A binder for this site on a bacterial TonB C-terminal domain has to satisfy different kinds of chemistry at once: an exposed strand edge offering backbone hydrogen bonds, a helix mixing greasy, acidic and amide side chains, and charged loops nearby. The binder here is a nanobody, numbered sequentially along its chain. All structures and outcomes come from computational prediction, not from an assay.

Target: MTHLEPAMLLHRVEPVYPPLMHQIHRAGRVELRAVISTDGTIQSLQIVGGDPGFYPSAIEAVQQWRYRPTILNGQPVEVETYITVIYQLQ

Starting nanobody: QVQLAESGGGLVQAGGSLRLSCAASGRTDDIFSMGWFRQAPGKERDFVAGIYGSGYIAYYADSVKGRFTITRDNYKNTLYLQMDSLKPEDTAVYYCKGFVYNPKTRRFEAVWGQGTLVTVSS

The two are predicted to dock like this:
């Protein structure tokens, strides 16, 4: 069978809490389907659920993330993964 | 069908400045955000700076904060990176990235330029 070295988040950019959502004390989340390129950068994002007031913030942050490339049988490959970005009030 | 073209790279002494440009063409109304990444020799491509549509907020990697300034001219569809106080560790190929919404796939998709080389000598 194959040898798989899975993707791993290396650099995370913190999402900016939208000011309006913070002012009205609204927490929430955004669920994304991501394609991670062979070089570990985000190739595509699709919103699959969550609270629309947070969507631009989540896309803006996650597109900047970098993963360790996924290696399958010695070769970097594209992978799909699901990401949940959570917005909590302090 | 969005195309990105970088320019402005070159050789500069440490402490110097450069200004990079990225011209966007094609269906530029579909661009959600633009930014700069760089790839140093032997390293993976990493984030440098971005401008995103949620109010013209600029984001910077910690290593360039206070030295680099990202701007976007929406009339010209051109992204700029002003790089001041350059250090040898800033040496890299700099790539312009666009994140473009595709309504057929309902995905935001990355589009990259071909890169421009910046070399900072001591």
């Amino acid at each position: 069978m194959t040898h798989l070295e899975p993707a791993m988040l290396l650099h995370r950019v913190e999402p900016v809490y939208p000011p309006l959502m913070h002012q009205i004390h609204r927490a929430g989340r955004v669920e994304l389907r991501a394609v991670i390129s062979t070089d570990g950068t985000i190739q595509s994002l699709q919103i699959v659920g969550g609270d629309p007031g947070f969507y631009p913030s989540a896309i803006e942050a996650v597109q900047q993330w970098r993963y360790r490339p996924t290696i399958l049988n010695g070769q970097p490959v594209e992978v799909e993964t699901y990401i949940t970005v959570i917005y909590q009030l302090q | 069908q969005v195309q990105l073209a970088e320019s402005g790279g070159g050789l500069v002494q440490a402490g110097g400045s450069l200004r990079l440009s990225c011209a966007a063409s094609g269906r530029t109304d579909d661009i959600f955000s633009m930014g700069w990444f760089r790839q140093a020799p032997g390293k993976e491509r990493d984030f440098v700076a971005g401008i995103y549509g949620s109010g013209y907020i600029a984001y910077y990697a910690d290593s360039v904060k206070g030295r680099f300034t990202i701007t976007r001219d929406n009339y010209k569809n051109t992204l700029y990176l002003q790089m001041d106080s350059l250090k040898p560790e800033d040496t890299a190929v700099y790539y312009c990235k666009g994140f473009v919404y595709n309504p057929k796939t309902r995905r935001f998709e990355a589009v990259w330029g071909q890169g421009t080389l910046v070399t900072v000598s001591s």

Edited residues always belong to the binder, and each candidate is built on, and compared with, the best design so far.

## Candidate 1

Problem. Glycine goes in place of Ser54, a CDR2 residue with no steady target contact. Is predicted binding diminished?

Solution. No, it is undiminished, and the starting design stays. Gly54 makes no steady contact either, so the serine seems dispensable. Elsewhere, binder Trp112 meets target Thr41, while binder Arg107 loses its hydrogen bond to target Ser44.

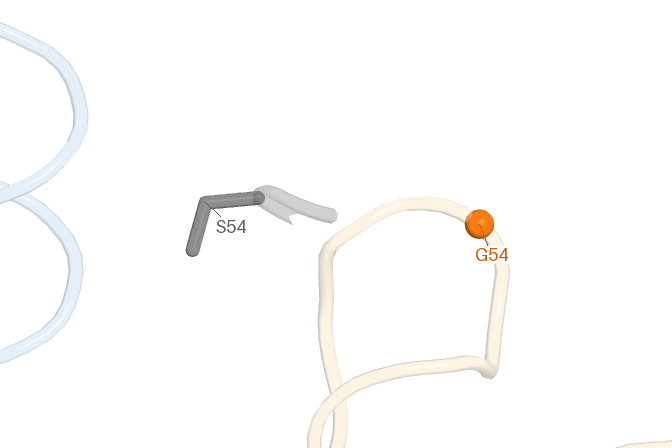
Glycine in place of Ser54, with the old side chain gray, the new residue orange and no target residue (blue in other close-ups) near enough to draw. Only one of the repeated predictions is pictured each time, with dashes for its possible hydrogen bonds; only those that persist from model to model count as bonds in the text.

## Candidate 2

Problem. Phenylalanine goes in place of Tyr59 (CDR2), which hydrogen-bonds to target Glu60, and leucine in place of Ala110 (CDR3), which lies against target Gln43 and pairs with its backbone. Is this a stronger binder?

Solution. No, it is predicted to be weaker and is dropped. No reliable pose emerges. Losing the tyrosine hydroxyl or crowding the strand edge could each be responsible.

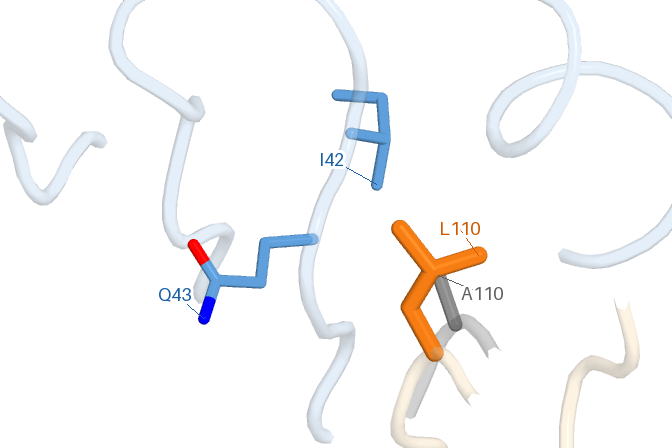
Leucine in place of Ala110, with target Ile42 and Gln43.

## Candidate 3

Problem. Phenylalanine goes in place of Ser33 (CDR1), which hydrogen-bonds to target Gln63, and arginine in place of Glu109 (CDR3), which grazes target Gln43 and Ser44. Does the variant retain, exceed or fall short of the best binding so far?

Solution. It falls short in the prediction and is set aside. Its placement is uncertain. A large ring may not fit where serine sat, but the arginine cannot be excluded.

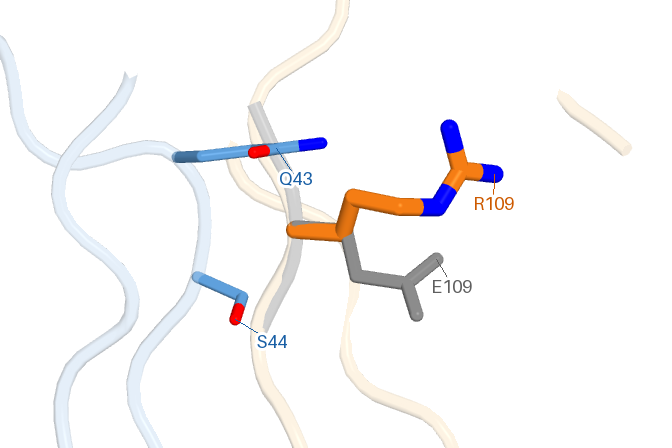
Arginine in place of Glu109, with target Gln43 and Ser44.

## Candidate 4

Problem. Arginine goes in place of Tyr52 (CDR2), which rests against Glu60 on the target helix. Is binding diminished?

Solution. No; predicted binding is enhanced, and the edit is carried forward. Arg52 also rests against Glu60. A positive charge probably suits this acidic neighbor, although this model shows no salt bridge.

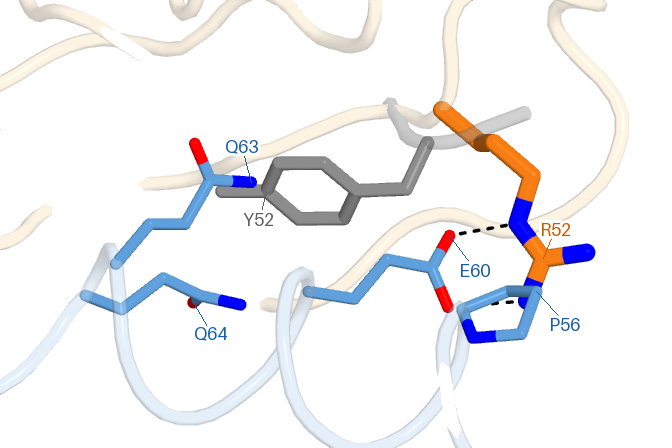
Arginine in place of Tyr52, with target Pro56, Glu60, Gln63 and Gln64.

## Candidate 5

Problem. In CDR3, glutamine goes in place of Lys97, which hydrogen-bonds to the backbone of target Gln63, and asparagine in place of Phe108, which pairs with target Leu45's backbone and covers target Ile59. Is this a stronger binder?

Solution. No, it is modelled as far weaker and is discarded. There is no dependable pose. Glutamine may not reach the helix, and asparagine is poor cover for isoleucine; either could matter.

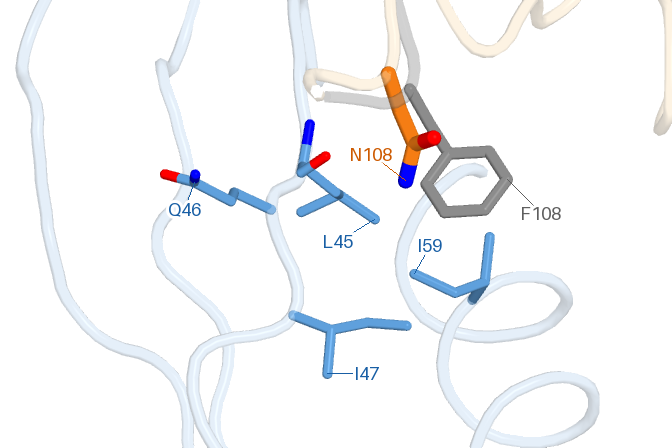
Asparagine in place of Phe108, laid onto the earlier pose beside target Leu45, Gln46, Ile47 and Ile59.

## Candidate 6

Problem. Lysine goes in place of both Arg107 and Glu109 in CDR3. Arg107 lies against target Gln46, near the like charge of target Arg33; Glu109 skims target Gln43 and Ser44. Determine whether binding exceeds, matches or falls short of the best so far.

Solution. Predicted binding matches it, and neither edit is kept. Lys107 holds Gln46 without the close approach to Arg33, Lys109 remains peripheral, and binder Phe108 gains packing on target Leu45. Position 109 seems able to accept either charge.

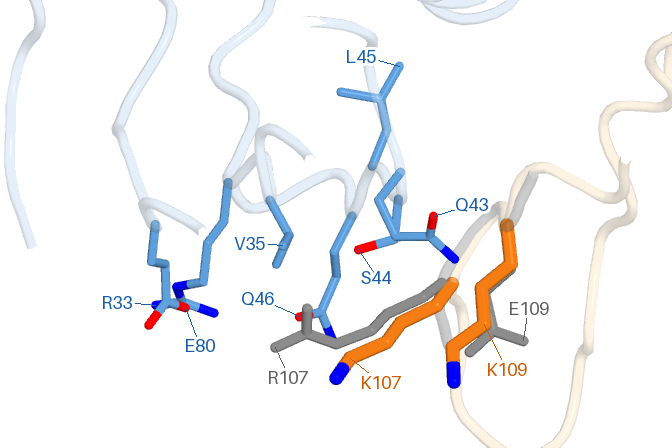
Lysines in place of Arg107 and Glu109, with target Arg33, Gln43, Ser44, Gln46 and Glu80.

## Candidate 7

Problem. In CDR3, arginine goes in place of Lys97, which bonds to target Gln63's backbone, and asparagine in place of Arg106, which only brushes target Gln46. Is binding diminished?

Solution. No; the model has it enhanced, and both edits are kept. Arg97 preserves the backbone bond and also hydrogen-bonds to the Gln63 side chain, while Asn106 stays marginal. Arginine's forked head, rich in hydrogen-bond donors, is a plausible cause, though it is not tested alone.

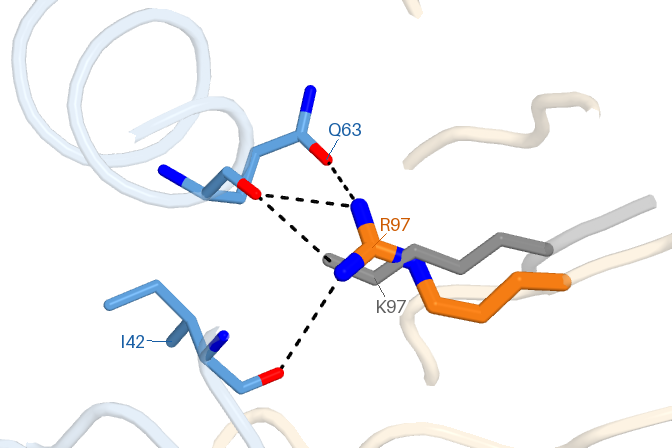
Arginine in place of Lys97, with target Ile42 and Gln63.

## Candidate 8

Problem. Histidine goes in place of Arg52, which now lies against target Val16 and Glu60 and forms a salt bridge with the latter. Is this a stronger binder?

Solution. No, it is computed to be weaker, so arginine stays. His52 still touches Glu60 but loses the salt bridge and Val16. Histidine is shorter and mostly neutral, so reach and charge likely matter here.

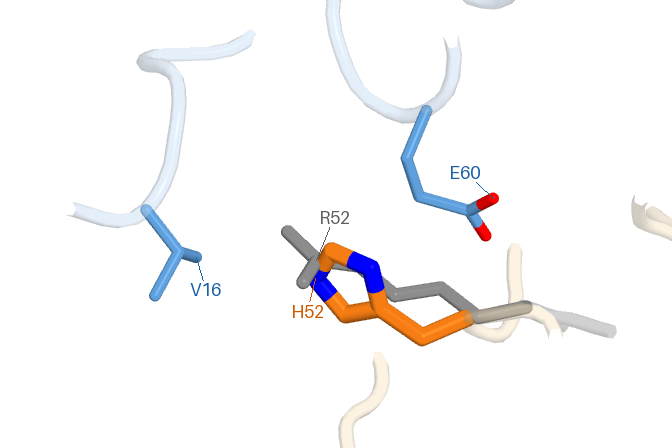
Histidine in place of Arg52, with target Val16 and Glu60.

## Candidate 9

Problem. Aspartate goes in place of Glu109, at the fringe of target Gln43 and Ser44. Does the variant retain, exceed or fall short of the best binding so far?

Solution. It is predicted to retain it, and Glu109 stays. Asp109 is equally peripheral, which probably explains the indifference. Binder Thr105 gains a backbone hydrogen bond to target Gln46, while binder Arg45 loses one to target Arg66.

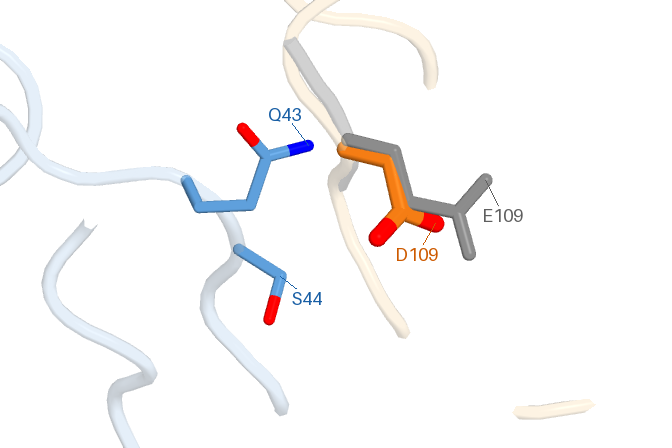
Aspartate in place of Glu109, with target Gln43 and Ser44.

## Candidate 10

Problem. Glutamine goes in place of Arg107, which rests on target Gln46, and methionine in place of Phe108, which pairs with target Leu45 and covers target Ile59. Is binding diminished?

Solution. Yes, predicted binding is diminished, and the edits are dropped. Met108 keeps the same partners, and Gln107 touches target Ser44 as well as Gln46, so the contacts do not explain the loss. The missing ring or the missing charge may count.

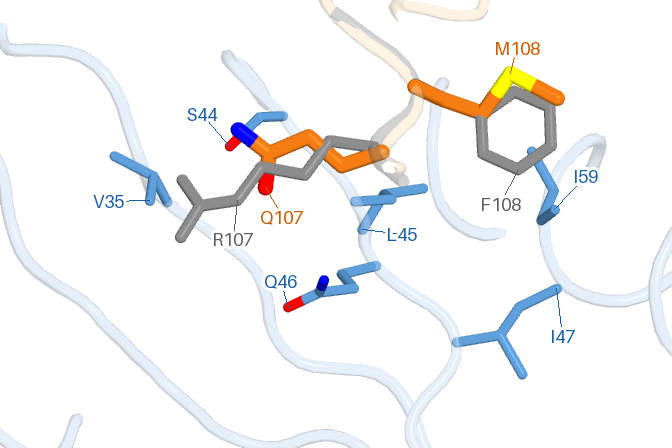
Glutamine in place of Arg107 and methionine in place of Phe108, with target Ser44, Leu45, Gln46 and Ile59.

## Candidate 11

Problem. Threonine goes in place of Ser33, now just brushing target Gln63; aspartate in place of Tyr56 (CDR2), which lacks steady contact; and methionine in place of Phe99 (CDR3), which packs against target Ile42, Ser44, Leu45, Ile59 and Gln63. Is this a stronger binder?

Solution. Yes, it is predicted to be stronger, and all three edits are kept. Thr33 grazes target Glu60 and Gln63, Asp56 has no steady partner, and Met99 retains only Gln63. Binder Arg45 loses its backbone bond to target Arg66. These sparser contacts do not account for the gain, and no single edit can be credited.

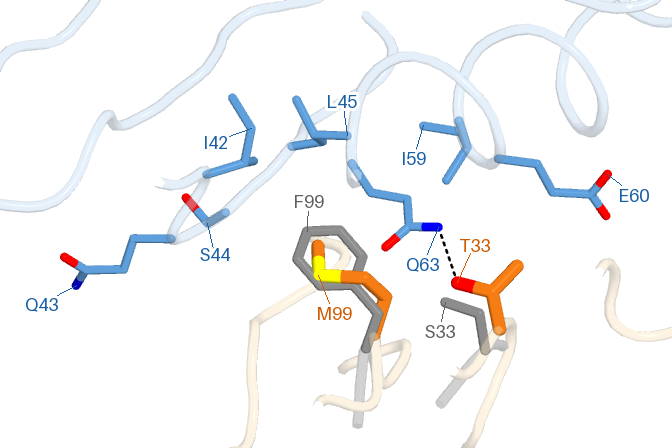
Methionine in place of Phe99 and threonine in place of Ser33, with target Ile42, Leu45, Ile59, Glu60 and Gln63.

## Candidate 12

Problem. Tryptophan goes in place of Arg52, salt-bridged to target Glu60; tyrosine in place of Met99, which touches target Gln63; and glutamine in place of Arg107, which here bonds to target Ser44, lies against Gln46 near Arg33, and salt-bridges to Glu80. Determine whether binding exceeds, matches or falls short of the best so far.

Solution. It falls far short in the prediction and is discarded. The model finds no convincing pose. Neutral replacements cannot form the arginines' salt bridges, a likely cost, though Tyr99 may contribute.

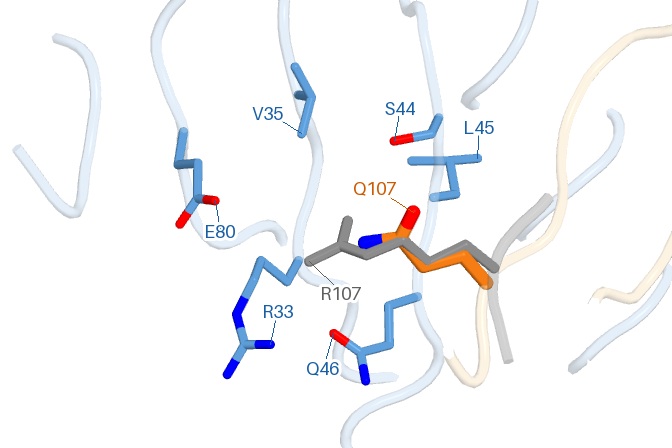
Glutamine in place of Arg107, with target Arg33, Ser44, Gln46 and Glu80.

## Candidate 13

Problem. In CDR2, alanine goes in place of Gly50 and aspartate in place of Gly53. Neither glycine steadily touches the target. Is binding diminished?

Solution. Yes, the modelled loss is large, and both glycines stay. Ala50 meets target Gln64, binder Thr33 settles against target Gln63, and Asp53 finds no steady partner. The cause is unclear: the methyl may crowd the helix, or the new acid may disturb the pairing of binder Arg52 with target Glu60.

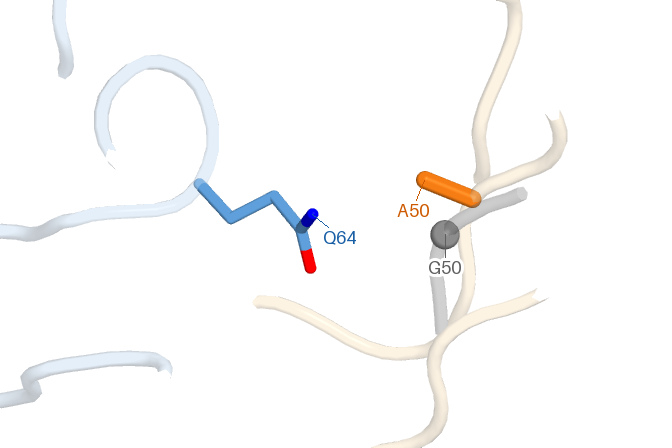
Alanine in place of Gly50, with target Gln64.

## Candidate 14

Problem. Serine goes in place of Arg97, which lies along target Gln63 and bonds to its backbone and side chain, and arginine in place of Glu109, which skims target Gln43 and Ser44. Is this a stronger binder?

Solution. No, it is predicted to be far weaker and is dropped. The pose is unresolved. Serine is probably too short to reach Gln63, but Arg109 also appears in the weaker candidate 3 and may share the blame.

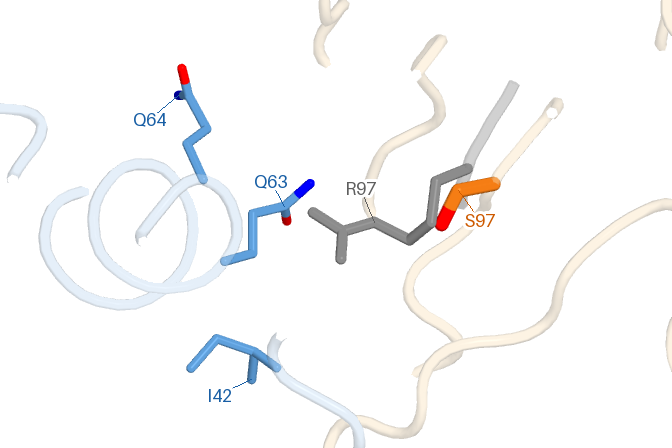
Serine in place of Arg97, with target Ile42, Gln63 and Gln64.

## Candidate 15

Problem. Alanine goes in place of Gly53, which has no steady contact, and isoleucine in place of Arg97, the hydrogen-bond partner of target Gln63. Does the variant retain, exceed or fall short of the best binding so far?

Solution. Computed binding falls far short, and neither edit survives. No trustworthy pose is found. Isoleucine's side chain cannot donate hydrogen bonds. Each candidate lacking lysine or arginine at 97 fares much worse, which implicates that position, although each carries a second edit.

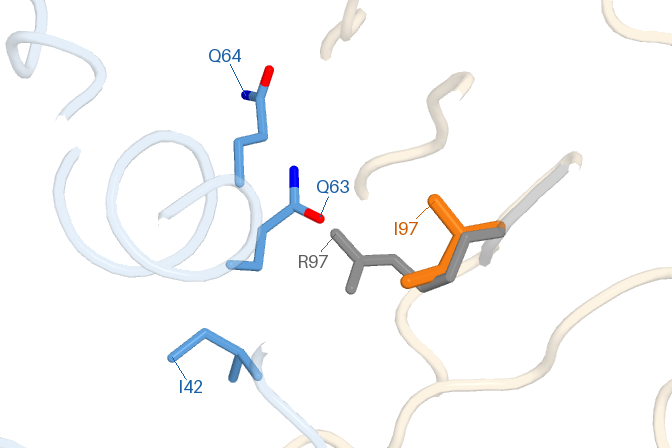
Isoleucine in place of Arg97, laid onto the earlier pose beside target Ile42, Gln63 and Gln64.

## Candidate 16

Problem. In CDR2, tryptophan goes in place of Gly53 and threonine in place of Ile57. Neither original residue has a steady target contact. Is binding diminished?

Solution. No; predicted binding is enhanced, and both edits are kept. Neither new residue makes steady contact, but binder Glu44 gains a salt bridge to target Arg66, and binder Tyr59 a hydrogen bond to target Gln63. The effect may be indirect, through the loop's shape. Position 53 evidently need not be glycine.

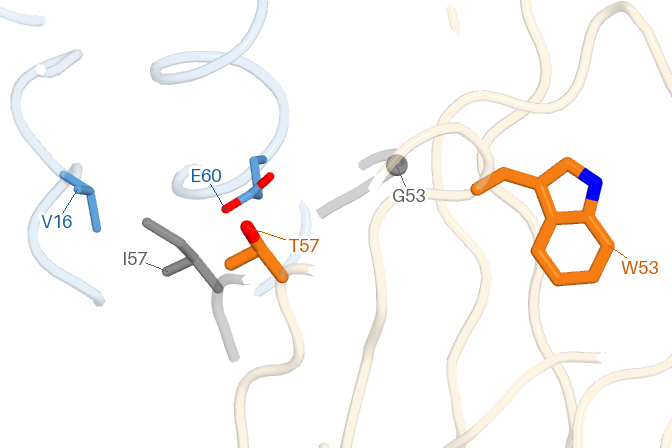
Tryptophan in place of Gly53 and threonine in place of Ile57, with target Val16 and Glu60.

## What the predictions favor

Candidate 16 is the best design overall, with a confidently modelled interface and far better predicted binding than the start. It carries Thr33, Arg52, Trp53, Asp56, Thr57, Arg97, Met99 and Asn106.

Final nanobody: QVQLAESGGGLVQAGGSLRLSCAASGRTDDIFTMGWFRQAPGKERDFVAGIRWSGDTAYYADSVKGRFTITRDNYKNTLYLQMDSLKPEDTAVYYCRGMVYNPKTNRFEAVWGQGTLVTVSS

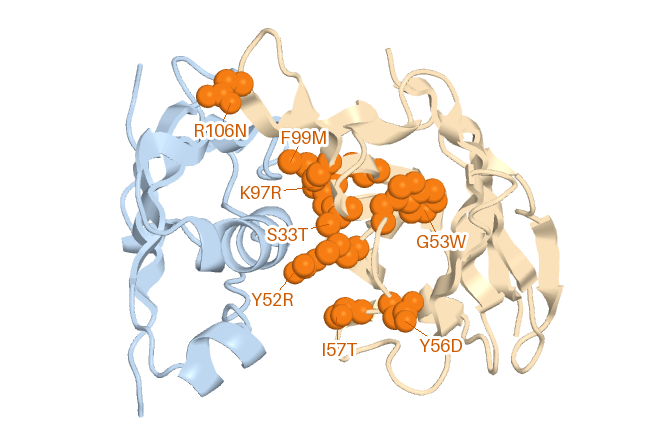
The final complex, with the target pale blue, the binder pale orange and side chains that differ from the start as orange spheres.

Along the target helix, the predictions favor long, positive side chains: binder Arg52 opposite Glu60, the best-isolated gain, and binder Arg97 donating hydrogen bonds to Gln63. Binder Phe32 covers target Pro56, Ile59 and Glu60, while binder Tyr59 and Phe47 lie against target Gln64.

At the strand edge, binder Phe108 and Ala110 pair with the backbones of target Leu45 and Gln43. The favored designs keep a ring at 108 over target Ile59, a small residue at 110, and arginine or lysine at 107. In the framework, binder Glu44 and Asp46 meet target Arg66, and binder Arg45 meets target Asp39. Binder positions 54 and 109 accept modest changes.

The predictions argue against histidine or tyrosine at binder position 52. On weaker evidence from combined edits, they also disfavor uncharged residues at 97 or 107, loss of the ring at 108 or the hydroxyl at 59, arginine at 109, and added bulk at 50 or 110 or a large ring at 33.